# Shaping a minibinder for lysine-specific demethylase 4B

This site on lysine-specific demethylase 4B, from Neoptera, mixes hydrophobic side chains, exposed backbone and scattered charges. A binder must cover the oily surface without leaving buried polar groups unpartnered.

Target, possibly a single domain: MWKTTFAWHTEDMDLYSINYLHFGAPKTWYAIPPEHGRRLERLANGFFPTNYQSCQSFLRHKMSLISPQILRQYSIPCNKITQEAGEIMITFPYGYHAGFNHGFNCAESTNFATPRWVEYGKRATQCTCSKDMVKISMDTFVKRFQPDRYELWLRGEDIGPHPEDPRQTAAPMPSKMDLL

Starting minibinder, 74 residues: EIKVKKLYVLDDDPSRPNLRDIDPNLTTFERYVAAVAAFLAADGDDDDEVFFFGDDGSITKVDLNSLDVSRSFS

The two are predicted to dock like this:
């Protein structure tokens, strides 16, 4: 079968993405509102327990397919949009998405950040089972865009909820990679 | 030449950025800058700085008001 799929994931560091479809067959996208992202994670952990045991951020491996029918069964909201050639798609920070190409096409994409993204990046989880996973230094961004919180963050005292998960009540203390 | 025709935003509000007539002579990067600017404006976001992350490790800062661009490598 000529269709190709991309598995459920958020972007590296939970960044925004922008995707331009240059030419060819359409691309269909499925997206979960960021405020329901934790629900998808819990569902996936239950469906792929061996993967979860091996890596608690296994969705970053981009190998986990979950059908929209299963999402509906578990009442997880999921939006569907078909992108045609010449159209641009933007995904939100911590927005899980998946999809497929209807056939041969050519697309170009990149990640971007805004000041709004900084709180998401401070809290983005990383795959711990691979040395090749992307990590962006957060020091410059936190210092520049959150000066009132910067010293607290360095001390591990940056109390406040995740933008999309109120049960996460504090930003993680920065790692050495964050301070490079 | 493929031209940008529409802008879509996943997982959110049906109120969409109205970016139907992006200049067809723009490079892909220029299209991205225009699309992000329209997206932030439609979202009511007054942020004016955007950082694009290249596959080569570059970070490109764009000031959306002045359109000044600066680039760095880490």
């Amino acid at each position: 079968m000529w269709k190709t799929t991309f598995a459920w994931h958020t972007e590296d560091m939970d960044l925004y993405s922008i995707n331009y479809l240059h030419f060819g067959a359409p691309k269909t996208w499925y997206a979960i509102p960021p405020e329901h992202g934790r629900r998808l994670e819990r569902l996936a952990n239950g469906f792929f327990p061996t993967n979860y045991q091996s890596c608690q951020s296994f969705l970053r491996h981009k190998m986990s397919l979950i059908s929209p029918q299963i999402l509906r069964q578990y009442s997880i909201p999921c939006n569907k949009i078909t992108q045609e050639a010449g159209e641009i798609m933007i995904t939100f920070p911590y927005g899980y998405h998946a999809g497929f190409n209807h056939g041969f096409n050519c697309a170009e994409s990149t990640n971007f950040a805004t000041p709004r993204w900084v709180e998401y990046g401070k809290r983005a989880t990383q795959c711990t089972c691979s040395k090749d996973m992307v990590k962006i230094s957060m020091d410059t961004f936190v210092k520049r865009f959150q000066p009132d919180r910067y010293e607290l963050w360095l001390r591990g005292e940056d109390i406040g909820p995740h933008p999309e998960d109120p049960r996460q009540t504090a930003a993680p203390m920065p790692s050495k990679m964050d301070l490079l | 030449e493929i031209k940008v025709k529409k802008l879509y935003v996943l997982d959110d509000d049906p109120s969409r950025p109205n970016l139907r007539d992006i200049d067809p002579n723009l490079t892909t990067f220029e299209r991205y800058v225009a699309a992000v600017a329209a997206f932030l404006a439609a979202d009511g976001d007054d942020d004016d700085e955007v950082f694009f992350f290249g596959d080569d490790g570059s970070i490109t800062k764009v000031d959306l008001n002045s359109l000044d661009v600066s680039r760095s490598f880490s």

Every structure and every verdict on binding here comes from computation, not measurement. Each trial alters the working design, the best so far, and substitutions carry forward only where stated. Substituted residues belong to the binder, and the partners they touch belong to the target.

## The central helix and its flanks

Problem 1. Y32 lies against target I18, Y20 and T110 and hydrogen-bonds to the E108 backbone, while V50 touches F112. What does Y32A/V50Q do?

Solution. Predicted affinity falls sharply, and the binder cannot be placed reliably. Losing a large ring and putting an amide beside F112 could each contribute.

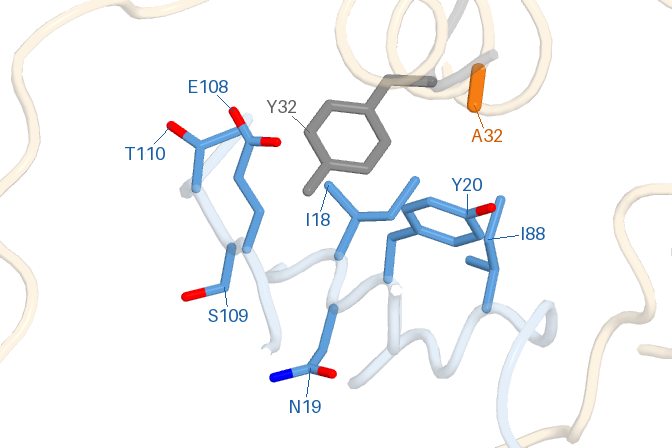
Y32A near target I18, Y20 and T110, with the old side chain gray, the new one orange and target residues blue. Dashes in these pictures mark polar contacts in a single prediction; the text counts only contacts that most of the models share.

Problem 2. Loop residue D11 touches P34 and F92, and strand residue E49 forms a salt bridge with R144 while resting on F145. How does D11G/E49D fare?

Solution. The prediction is essentially unchanged. G11 only grazes F92, and the shorter D49 loses the salt bridge, which suggests that these contacts are dispensable.

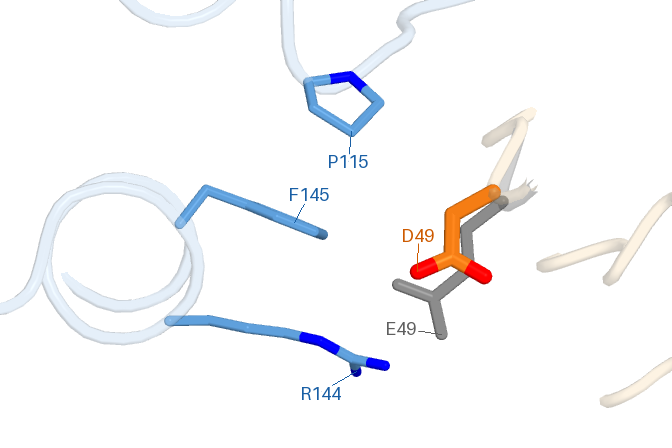
E49D beside target P115, R144 and F145.

Problem 3. On the helix, Y32 covers I18, Y20 and T110, and V36 meets F112. What follows from Y32V/V36I?

Solution. The variant comes out behind in the prediction. I36 reaches both I18 and F112, but V32 keeps only I18, and binder T28 and R31 also lose packing. Valine probably cannot replace tyrosine's reach and hydrogen bond, a reading that fits Y32A too.

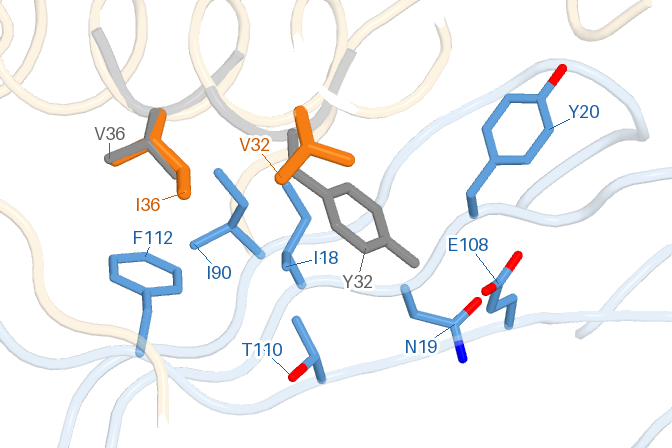
Y32V/V36I among target I18, Y20, T110 and F112.

Problem 4. F39 sits against Y16, I90 and F92, L40 against T114, and V50 against F112. What is the effect of F39S/L40F/V50T?

Solution. Predicted affinity decreases greatly, leaving no trustworthy bound arrangement. Serine and threonine may suit this oily surface poorly, though crowding by F40 is also possible.

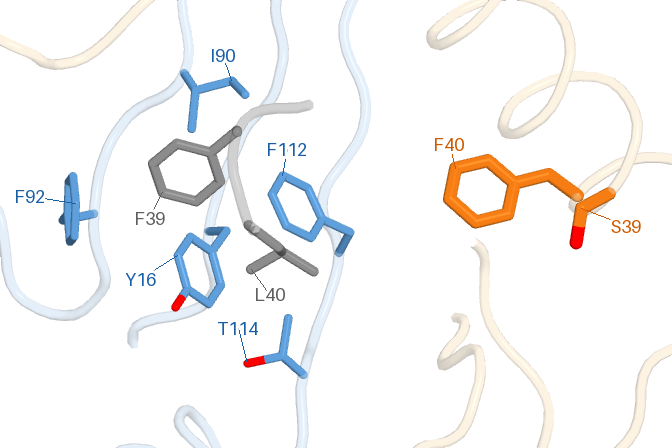
F39S and L40F, laid onto the earlier pose, near target Y16, I90, F92 and T114.

## The terminal loops and the pairing strand

Problem 5. Y8 touches I81, E87 and M89, and L10 nestles among W29, A31, I81, M89 and T91. Both also pair with target backbone. Where does Y8F/L10D land?

Solution. It finishes about level in the prediction. The binder shifts, F8 moves to A31, T91 and F92, and D10 finds no lasting partner. This loop seems able to settle in more than one way.

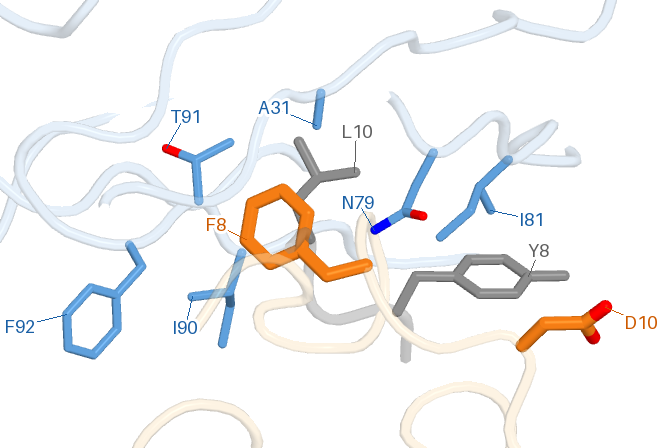
Y8F/L10D near target A31, T91 and F92, with the old binder laid onto the new pose.

Problem 6. Neither N18, in the first helix, nor the terminal S74 consistently touches the target. What does N18R/S74Q do?

Solution. Predicted affinity rises, and both substitutions enter the working design. The pose changes, with R18 still free and Q74 lying against I136 and S137, hydrogen-bonded to the S137 backbone. Glutamine's longer reach is a plausible cause, although it is not tested alone.

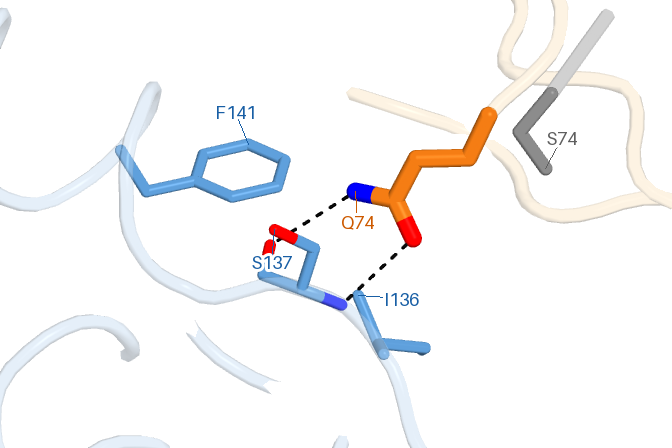
S74Q beside target I136, S137 and F141.

Problem 7. Strand residue F51 contacts A113, F141 and F145, while Q74 holds I136 and S137. How does F51Q/Q74W compare?

Solution. It comes out far behind in the prediction. Q51 keeps the backbone hydrogen bond to A113 but packs only against F141, and W74 disengages. Lost aromatic packing and a released tail probably share the blame.

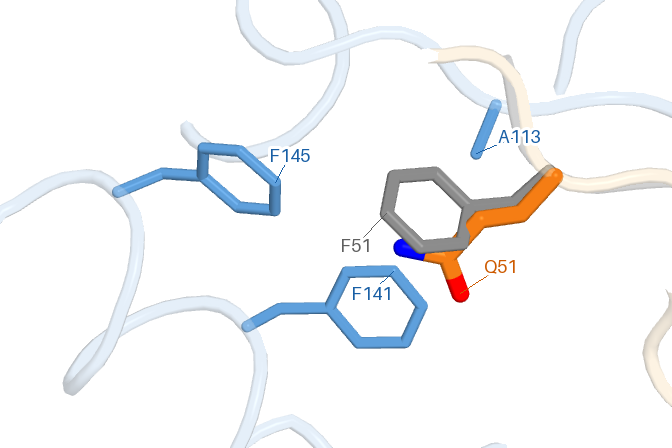
F51Q near target A113, F141 and F145.

Problem 8. L10 now touches I88, R31 leans on Y20, and E49 engages R144 and F145. What comes of L10M/R31G/E49S?

Solution. Predicted affinity decreases. M10 gains broad contact, including W29, I81 and M89, and pairs with the I90 backbone, but G31 and S49 merely brush the target. Glycine gives up Y20 and may loosen the helix, perhaps outweighing the loop's new contacts.

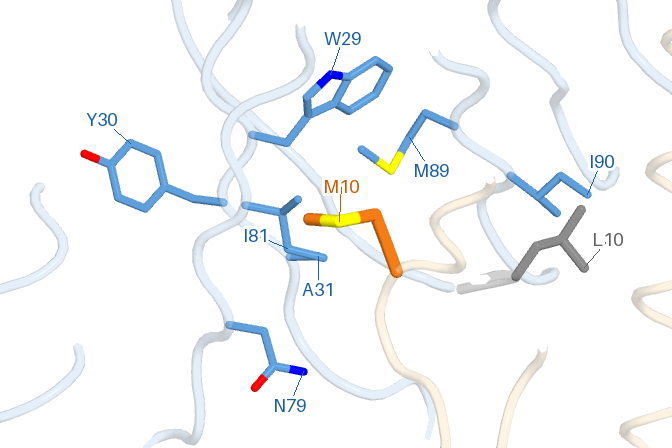
L10M among target W29, I81 and M89, with the old binder laid onto the new pose.

Problem 9. L7 rests on I81 and M89, D47 on P115, and F51 on A113, F141 and F145. What happens with L7K/D47K/F51T?

Solution. The prediction puts this variant behind. In a shifted pose, neither lysine holds a contact, and T51 keeps its backbone bond and F141 but misses F145. As with glutamine, the smaller polar side chain probably covers the aromatic patch less well.

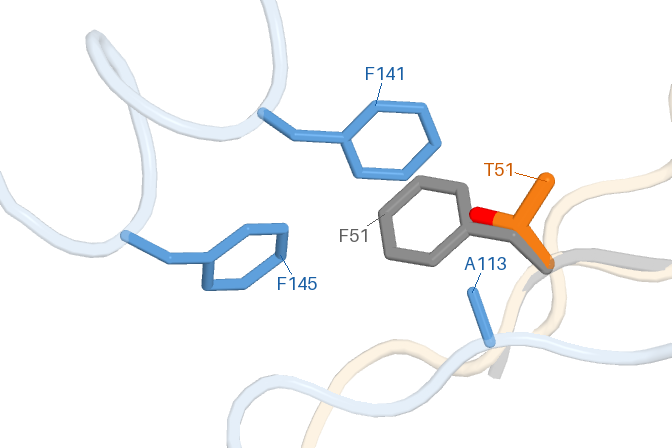
F51T near target A113, F141 and F145.

## The hydrophobic face and its rim

Problem 10. D12 has no regular partner, F39 touches Y16, I90 and F92, and K61 lies near the similarly charged R144. How does D12S/F39M/K61R fare?

Solution. It comes out ahead in the prediction and becomes the working design. M39 retains the ring's partners and adds F112, while S12 stays free and R61 still faces R144. Binder L40 loses T114, and binder D43 loses its salt bridge to R116. Flexible methionine may fit this surface better, but the three substitutions are not separated.

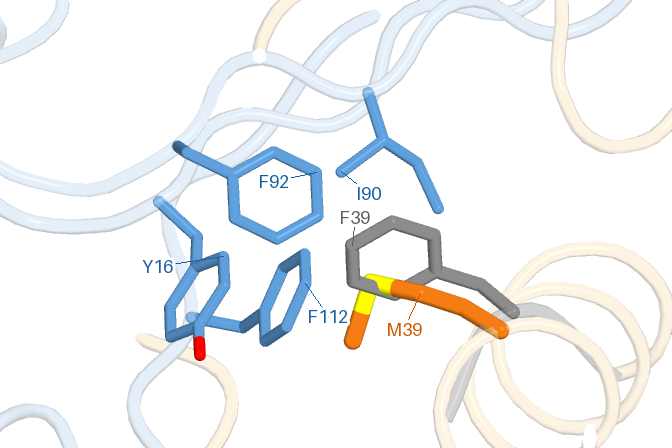
F39M among target Y16, I90, F92 and F112.

Problem 11. I2 is unengaged, D47 touches P115, and F52 touches F112. What does I2Y/D47P/F52Y do?

Solution. Predicted affinity falls. All three positions keep their contact pattern, but the binder moves: its V9 and D11 gain F92, while its Y32 loses Y20. Proline's rigidity or the added hydroxyl might cause the move, though the contacts leave this unresolved.

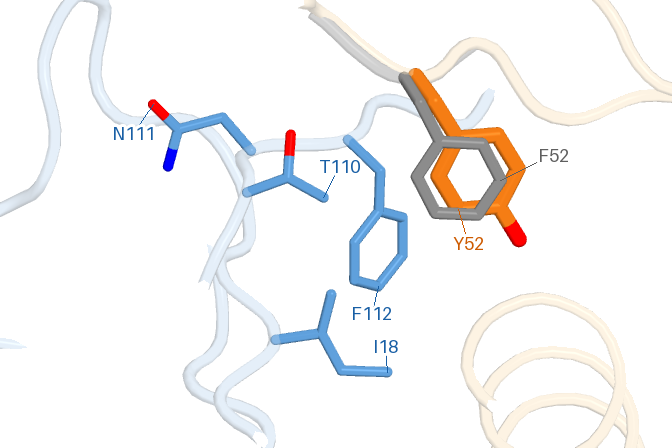
F52Y beside target I18, T110 and F112.

Problem 12. Neither loop residue P14 nor strand residue S72 has a stable target partner. What follows from P14Q/S72F?

Solution. Predicted affinity decreases. Neither new side chain engages, yet binder Q74 loses its hold on S137. An indirect disturbance of the tail is one possible reason.

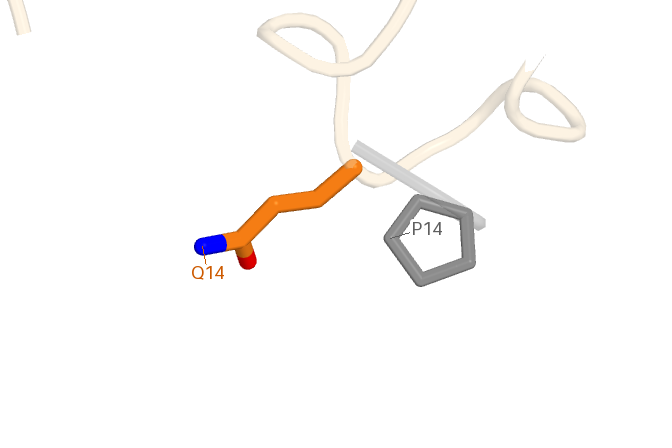
P14Q, with the old binder laid onto the new pose and no target residue close enough to draw.

Problem 13. Loop residues K3 and D11 now make no persistent contact. Where does K3R/D11E land?

Solution. Predicted affinity holds roughly steady. As the pose shifts, R3 skims E35, E11 meets E87, and binder R20 reaches A85 and G86. Repulsion between E11 and E87 may offset the added contacts.

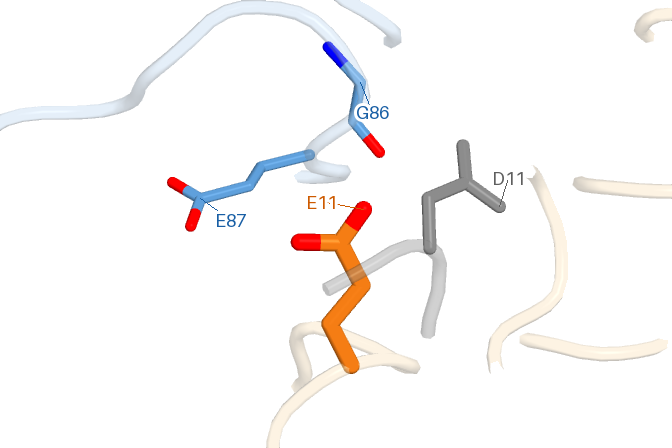
D11E near target G86 and E87, with the old binder laid onto the new pose.

Problem 14. D13, S15 and R16 occupy a loop without lasting target contacts. What is the effect of D13G/S15A/R16L?

Solution. The two designs are about even in the prediction. The pose moves, but all three positions remain free, which probably explains their tolerance.

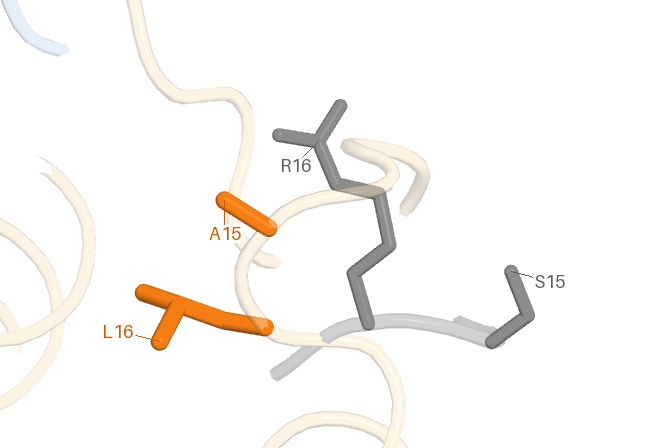
S15A and R16L, with no target residue close enough to draw.

Problem 15. D43 grazes F92. F53 packs among L15, F112, A113, I136 and F141, and its backbone bonds to T110 and N111. How does D43F/F53N compare?

Solution. Predicted affinity falls steeply. F43 settles against F92, and N53 preserves the backbone bonds but packs only against N111. Strand pairing apparently cannot make up for an emptied hydrophobic pocket.

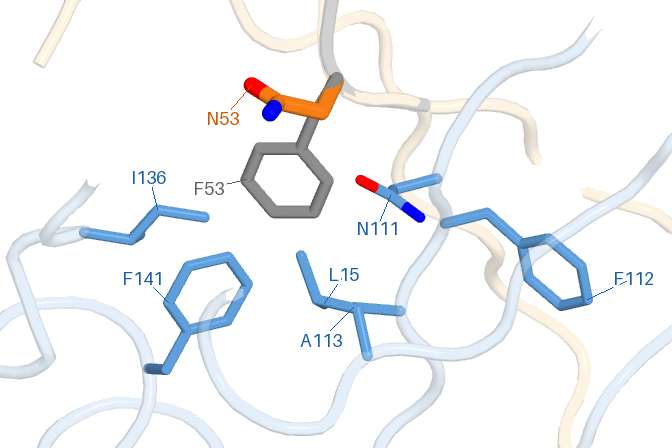
F53N among target L15, N111, F112, I136 and F141.

## The whole interface

The best design carries D12S/N18R/F39M/K61R/S74Q and comes out ahead of the start in the prediction, with a confidently modelled interface.

Its sequence: EIKVKKLYVLDSDPSRPRLRDIDPNLTTFERYVAAVAAMLAADGDDDDEVFFFGDDGSITRVDLNSLDVSRSFQ

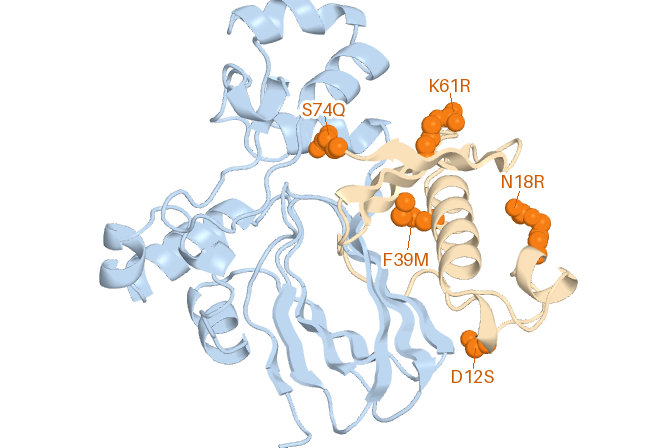
The final complex, with the target pale blue, the binder pale orange and side chains that differ from the start as orange spheres.

Because every trial combines substitutions, the preferences of single positions are inferences. The predictions favor a binder helix with tyrosine at 32, spanning target I18, Y20 and T110, and hydrophobic side chains at 36 and 39, where methionine fits well. Alongside it, they favor a strand paired with target N111 and A113, with nonpolar residues at 50 and 52 and phenylalanines at 51 and 53 reaching toward target F141. Glutamine at 74 appears to add a useful hold on target S137.

Variants with small or polar replacements at binder 32, 39, 50, 51 or 53, or with glycine at 31, fall behind in the prediction, so these choices are best avoided. Much of the N-terminal loop and the salt bridge at 49 appear more forgiving, provided the hydrophobic core of the interface stays covered.